# Minibinder variants against a restriction endonuclease S subunit

The target is restriction endonuclease subunit S from Gammaproteobacteria, or possibly one domain of it. The site is a mostly helical surface, with hydrophobic side chains flanked by charged ones.

Target sequence: METLVSIHNGARKPVSSVVREGIKGIYPYYGATGIVDYLNDFTHEGRFLLVGEDGANLLSKSKKLAYIINGKSWVNNHAHVLKEKDNNLLDFIQLAINSLDISQWVSGSAQPKLTKKSLLTLPIPVFTLEEQTIIVRRVEQLFAYADTIEKQVNNALARVNNLTQSILAKAFRGELTAQWRAENPELISGENSAAALLEKIKAERAASGGKKASRKKS

Starting binder, 64 residues: MKLLVFEGSSKSIERQFLFILGVMKSKAKKKSPKVDKGLIEQLIIQMTKDYKVNMKELKKKEAQ

This is the structural model for those sequences.
Amino acid sequence: METLVSIHNGARKPVSSVVREGIKGIYPYYGATGIVDYLNDFTHEGRFLLVGEDGANLLSKSKKLAYIINGKSWVNNHAHVLKEKDNNLLDFIQLAINSLDISQWVSGSAQPKLTKKSLLTLPIPVFTLEEQTIIVRRVEQLFAYADTIEKQVNNALARVNNLTQSILAKAFRGELTAQWRAENPELISGENSAAALLEKIKAERAASGGKKASRKKS
Amino acid sequence: MKLLVFEGSSKSIERQFLFILGVMKSKAKKKSPKVDKGLIEQLIIQMTKDYKVNMKELKKKEAQ
Repeated sequence: METLVSIHNGARKPVSSVVREGIKGIYPYYGATGIVDYLNDFTHEGRFLLVGEDGANLLSKSKKLAYIINGKSWVNNHAHVLKEKDNNLLDFIQLAINSLDISQWVSGSAQPKLTKKSLLTLPIPVFTLEEQTIIVRRVEQLFAYADTIEKQVNNALARVNNLTQSILAKAFRGELTAQWRAENPELISGENSAAALLEKIKAERAASGGKKASRKKS
Repeated sequence: MKLLVFEGSSKSIERQFLFILGVMKSKAKKKSPKVDKGLIEQLIIQMTKDYKVNMKELKKKEAQ
């Protein structure tokens, strides 16, 4: 890690929620895992990699440990601020950190902390700039392909659900039973009149919140 | 379908593949939805197949 990045923690500025109410603005205020607020000034300008310094996320990993920020940003003291050294890509370093099991470098259990010293000793494999560029491009292609397939699957499931609802609506309007009624005219009169059909529909509606409690098996 | 095409020497390609494999395995472990996790595992299978084909072809060219 130490050969890949420089640390820009010096300009970090924590601000309490009470003080923040008086200095709201357009610039994002970053913490360990992302945006906490929007403020009227900034501590950093440019492209940086933020790495959570403390908190439960270091162990739970419910959110990304490392994330890239751009532009004018206010960074608090819960994230390390990293800039790439020459011949390195910030996007590669982000991938490397986020794929690594950092538990051995995190101190404390009640209040987990990744110190600056421990961060700089993380075992990140060394690749040339060209290799890092290829790696980032390939991973981005894989993630984009996965996202595309997931969307296609979800769209197909939604179309199946819509078709199922259309079939059920036709059943309730009697469209699916029209042939049965035409083939059984004697069953439509007498006890099979509109009143009997209405009673059957009421029973089916009572069961539509779930299956009927009993099914005749015999 | 070729999901990935690798570039470089055989040693460089091996190092790139192993790193990308680690990234994809890590993503599979962190995902909660069954569809997303199963999809990542299928991508791992496919990229491994593509890697093996790519390395076999590259080793033939290097032997010439």

All structures and binding outcomes here are computed, reflecting a model's assessment of the interface rather than measurements.

The binder's N-terminal loop runs past target Arg138, Leu142 and Tyr145. Its first helix stretches from target Phe127 and Glu131 to Ser99 and Phe143, and its second lies against target Tyr145, Ala146 and Ile149. The starting binder is the first working design, the best sequence so far, on which each mutant is built.

## Helix 1 and the N-terminal loop

G22E renders the binder neither more nor less potent in predicted binding. Binder Gly22 only grazes target Ser99, and the glutamate finds no lasting partner. Elsewhere, binder Arg15 loses its salt bridge to target Glu131 and binder Val23 leaves target Ser99, while a like-charge approach between binder Asp36 and target Glu150 disappears. These changes may offset each other. Gly22 stays.

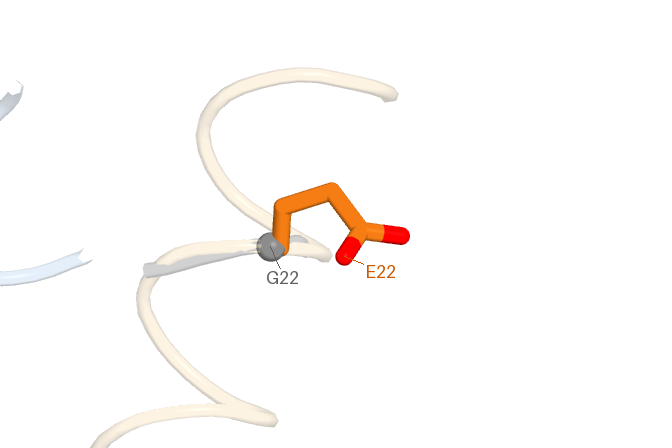
G22E, with no target residue near enough to draw; close-ups show the old side chain in gray, the new one in orange and target residues in blue. Here and below, any dashes link polar atoms that lie close in one sampled model; a bond that most other predictions lack is treated as absent in the text.

I'd call L4F+F19I a heavy loser for predicted binding. In the working design, binder Leu4 rests on target Arg138 and Leu142, and binder Phe19 nestles among target Phe92, Ala96, Pro125, Phe127 and Ile135. The mutant cannot be placed reliably on the target. Isoleucine may be too small to replace the ring in that hydrophobic pocket, but this pair alone cannot assign blame. Neither edit is kept.

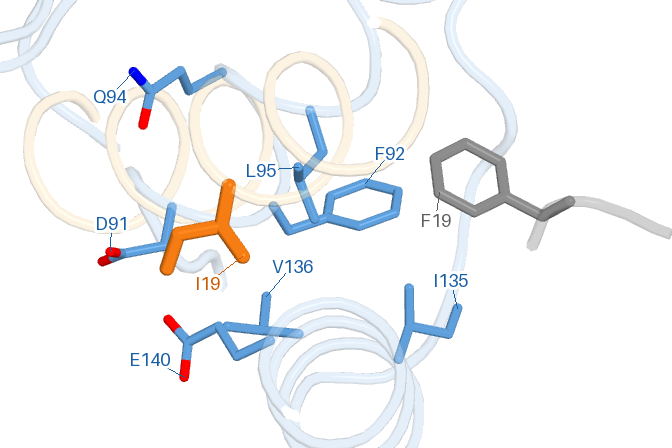
F19I, with the mutant laid onto the earlier design's pose, near target Asp91, Phe92, Leu95 and Ile135.

Computationally, the binder carrying S12A+S26G binds comparably to the working design. Binder Ser12 gives up its hydrogen bond to target Glu131, which alanine only brushes, and glycine at binder position 26 loses the contact with target Ser99. The salt bridges from binder Glu7 and Arg15 also go, but binder Gln16 gains a hydrogen bond to target Glu131, perhaps compensating. Both serines stay.

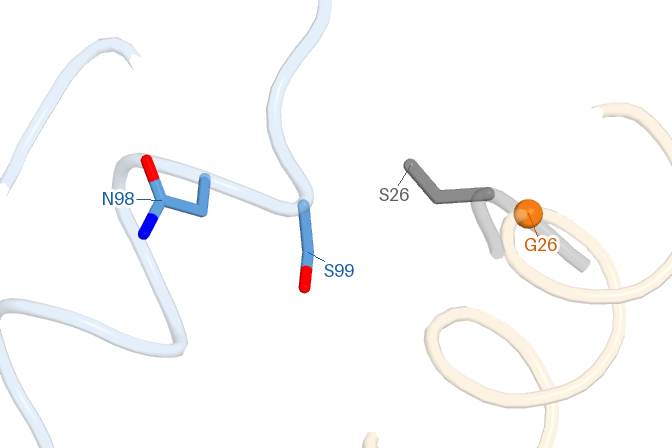
S26G beside target Asn98 and Ser99.

## Helix 2

The binder bearing L39I+L43I is predicted to stick to the target better than the working design. Binder Ile39 keeps the leucine's contacts with target Ala146 and Ile149 and adds Glu150. Binder Ile43 sits on target Tyr145 and Ala146, as leucine does. Isoleucine branches closer to the backbone and may fit this helical face more snugly, though neither edit can be credited separately. Binder Arg15 loses its salt bridge to target Glu131 even as the design improves. Both edits are carried forward.

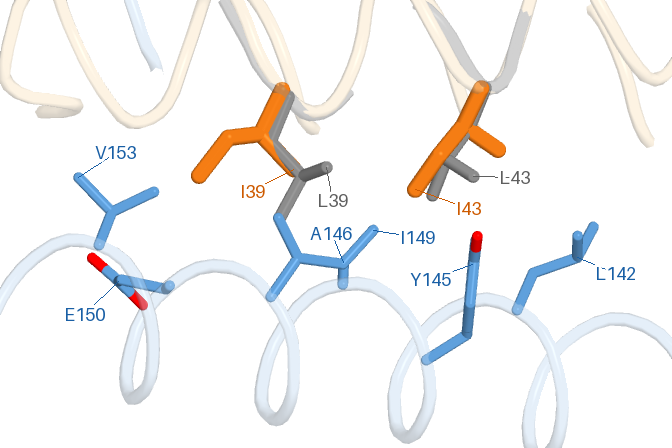
L39I+L43I, with the old binder laid onto the new pose, against target Leu142, Tyr145, Ala146, Ile149, Glu150 and Val153.

## The N-terminal side of the interface

The R15S variant, set against the working design, is modelled as an equivalent binder. In helix 1, binder Arg15 hydrogen-bonds to the backbone of target Val126 and leans on Phe127. Serine keeps only the Phe127 contact, which suggests that the hydrogen bond adds little. Arg15 stays.

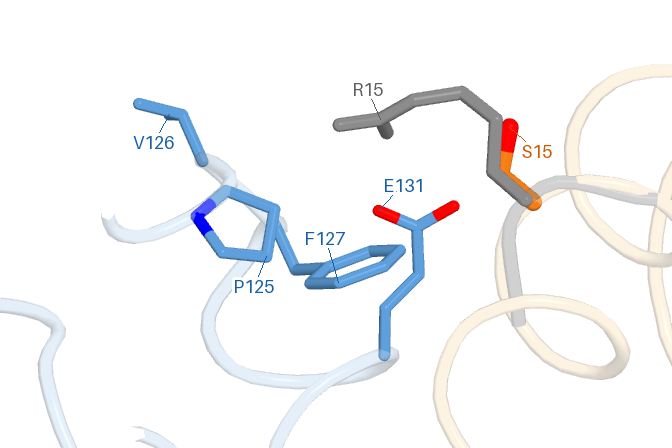
R15S near target Pro125, Val126, Phe127 and Glu131.

The L4F variant is expected to bind about as well as the working design. The ring in the binder's loop still meets target Arg138, but both it and binder Leu3 lose touch with target Leu142. This tolerance points to F19I as the likelier cause of the L4F+F19I result, although helix 2 now differs. Leu4 stays.

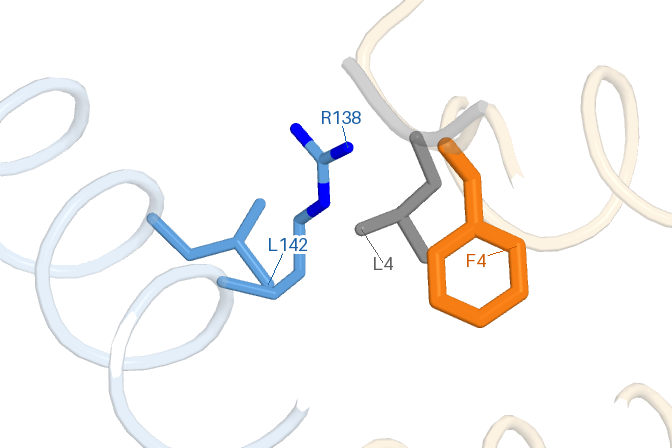
L4F beside target Arg138 and Leu142.

## The connecting loop and the adjoining half of helix 1

P33K renders the binder more potent in predicted binding. Neither proline nor lysine at this loop position holds a steady contact with the target. Nearby, however, binder Lys31 gains a salt bridge to target Glu150, binder Val35 reaches target Leu157, and binder Ile39 trades target Ala146 for Val153. Binder Leu3 and Val23 lose target Leu142 and Ser99, respectively. Removing proline's backbone constraint may let the loop and helix 2 settle further along the target helix. Lys33 joins the working design.

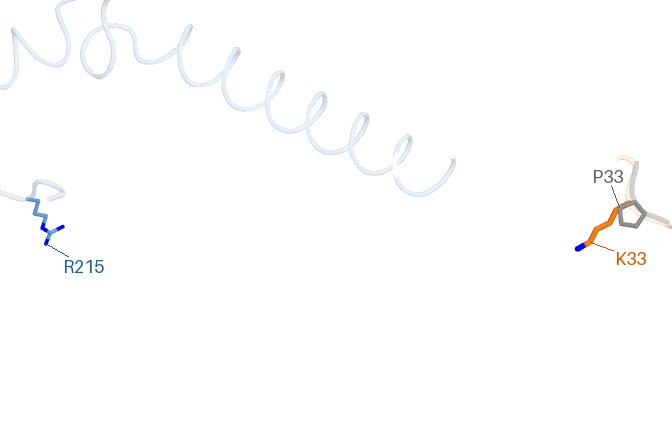
P33K, drawn with target Arg215.

I'd call K30G neutral for predicted binding. Binder Lys30, at the end of helix 1, donates a hydrogen bond to the backbone of target Asn98. Glycine loses that contact, while binder Val23 returns to target Ser99. The bond appears dispensable, but the edit offers no advantage and is not kept.

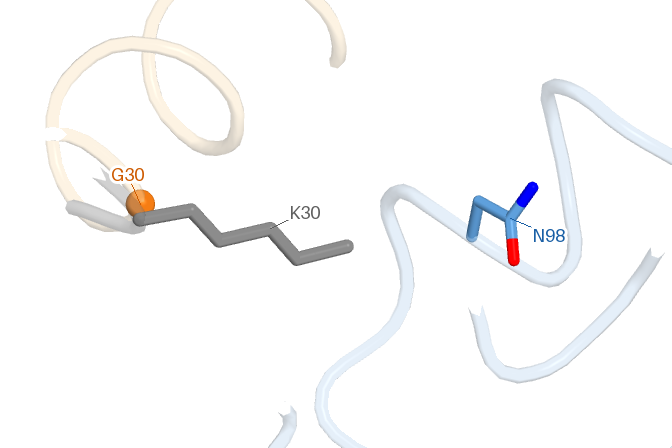
K30G beside target Asn98.

Computationally, the binder carrying M24W binds less favorably than the working design. Binder Met24 lies on target Leu142 and Phe143; tryptophan keeps both and adds Ala146. Binder Leu3 regains target Leu142, but binder Val23 swaps target Val139 for Ser99, and binder Asp36 comes off target Glu150. The rigid ring may displace its neighbours where flexible methionine can adapt. Met24 stays.

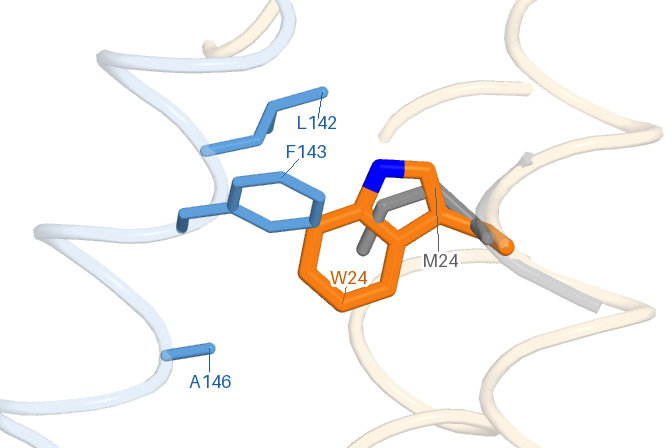
M24W against target Leu142, Phe143 and Ala146.

## The N-terminal loop near target Ile134

The binder bearing E7I is predicted to stick about as well as the working design. Binder Glu7, although paired with target Arg138 in the starting complex, has no stable partner at this stage. Isoleucine only skims target Ile134, and binder Leu3 regains target Leu142. Neither charge nor hydrophobicity seems to matter much at position 7, so Glu7 stays.

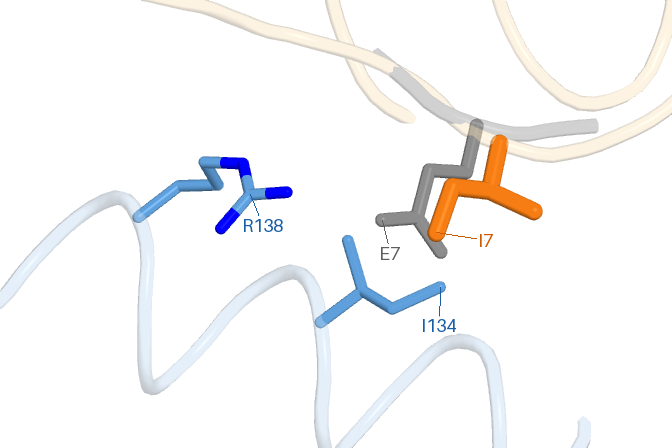
E7I near target Ile134 and Arg138.

The F6L variant, set against the working design, is a stronger binder in the prediction. Binder Phe6 makes no lasting contact, whereas leucine lightly touches target Ile134 and Arg138, and binder Val23 recovers target Ser99. The smaller side chain may help the loop settle, but such faint contacts do not fully explain the gain. Leu6 is carried forward.

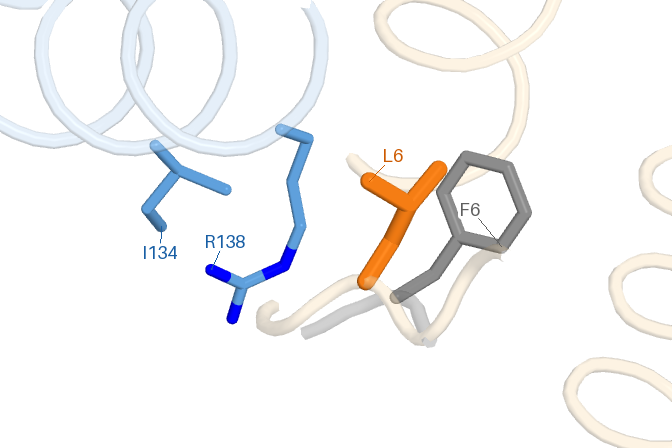
F6L near target Ile134 and Arg138.

## The helical faces and the N-terminal loop

The I43W variant is expected to bind less tightly than the working design. In helix 2, binder Ile43 covers target Tyr145 and Ala146. Tryptophan also reaches target Leu142 and Ile149, and binder Ile39 regains target Ala146. The added contacts do not account for the decline; the large ring may crowd the space between the helices. Ile43 stays.

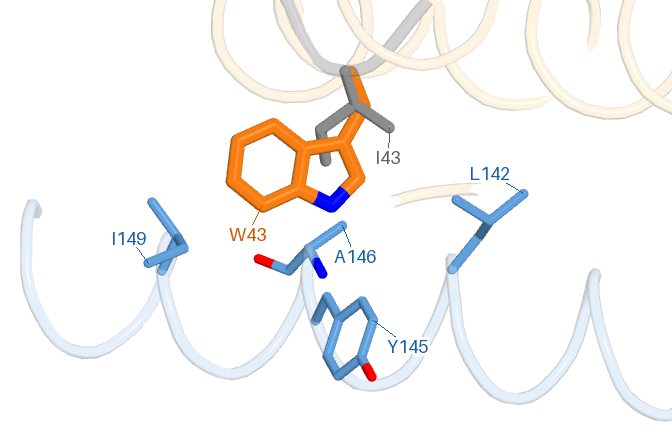
I43W among target Leu142, Tyr145, Ala146 and Ile149.

R15Y+I43F renders the binder far less potent in predicted binding. Binder Arg15 holds target Val126 and Phe127, and binder Ile43 holds target Tyr145 and Ala146, but neither aromatic replacement keeps a steady contact. Crowding at position 43 would agree with I43W. However, tolerance of serine at position 15 says little about bulky tyrosine, so either edit or both could be responsible. Neither is kept.

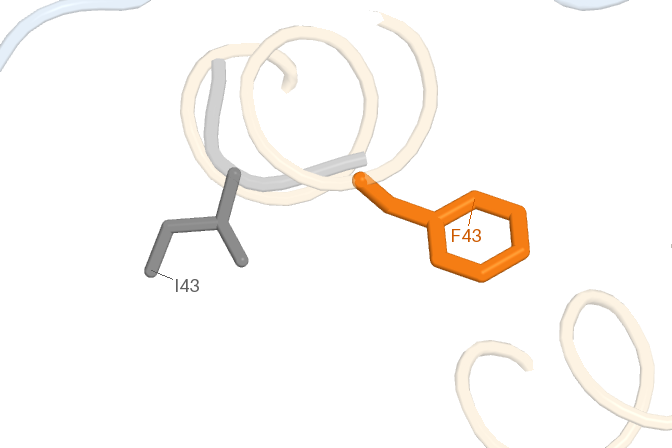
I43F, with the old binder laid onto the new pose and no target residue near enough to draw.

I'd call S9N+I39L a draw for predicted binding. Binder loop position 9 has no regular partner as either serine or asparagine. Leucine at binder position 39 meets the same target residues as isoleucine, Ile149, Glu150 and Val153, and binder Glu7 picks up target Ile134. This hints that L43I matters more in the L39I+L43I pair, though S9N and the intervening edits blur the comparison. The working design is unchanged.

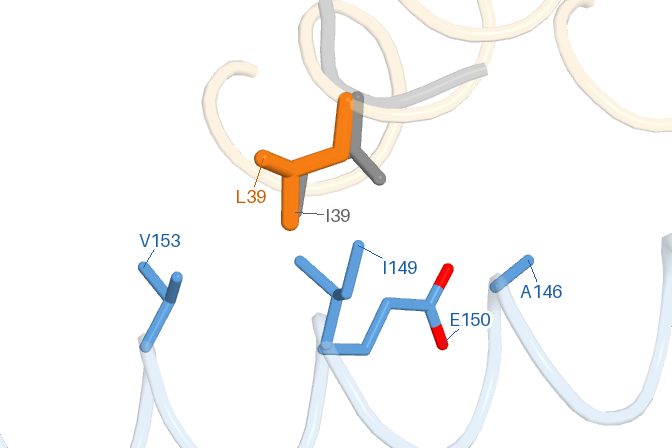
I39L against target Ala146, Ile149, Glu150 and Val153.

Computationally, the binder carrying V5Q binds on a par with the working design. Binder loop position 5 hydrogen-bonds to target Arg138 through its own backbone with either residue, which probably explains why the side chain makes little difference. Val5 stays.

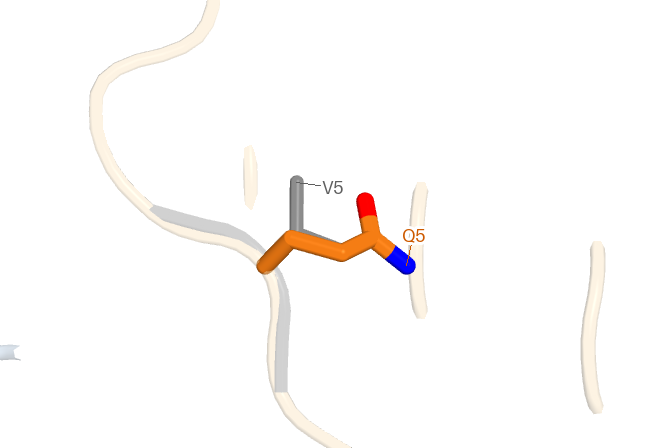
V5Q, with no target residue near enough to draw.

## The whole interface

The best design overall carries F6L+P33K+L39I+L43I. It is predicted to bind far better than the start, and its interface is modelled with confidence.

Final sequence: MKLLVLEGSSKSIERQFLFILGVMKSKAKKKSKKVDKGIIEQIIIQMTKDYKVNMKELKKKEAQ

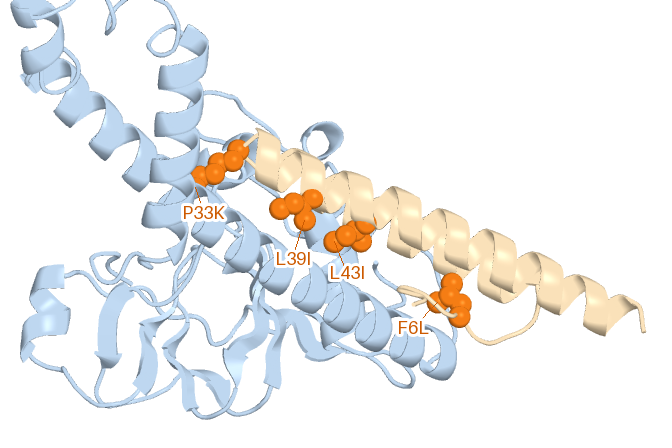
The final complex, with the target in pale blue, the binder in pale orange and side chains that differ from the start as orange spheres.

The predictions favor a hydrophobic face spread over two binder helices. On helix 1, Phe19 occupies the pocket formed by target Phe92, Ala96, Pro125, Phe127 and Ile135, and probably needs to stay aromatic. Binder Ile20, Val23 and a flexible Met24 continue along target Val139, Leu142 and Phe143. On helix 2, medium aliphatic side chains are favored: isoleucine at 43 against target Tyr145 and Ala146, and isoleucine or leucine at 39 against target Ile149 and Val153.

In the binder's loops, the predictions prefer leucine to phenylalanine at 6 and lysine to proline at 33, the latter accompanied by a salt bridge from binder Lys31 to target Glu150. Binder position 5 holds target Arg138 through its backbone, and the side-chain contacts at binder positions 7, 12, 15, 26 and 30 look expendable. The edits to avoid are tryptophan at 24 or 43, even though it touches more of the target, and the pairs L4F+F19I and R15Y+I43F.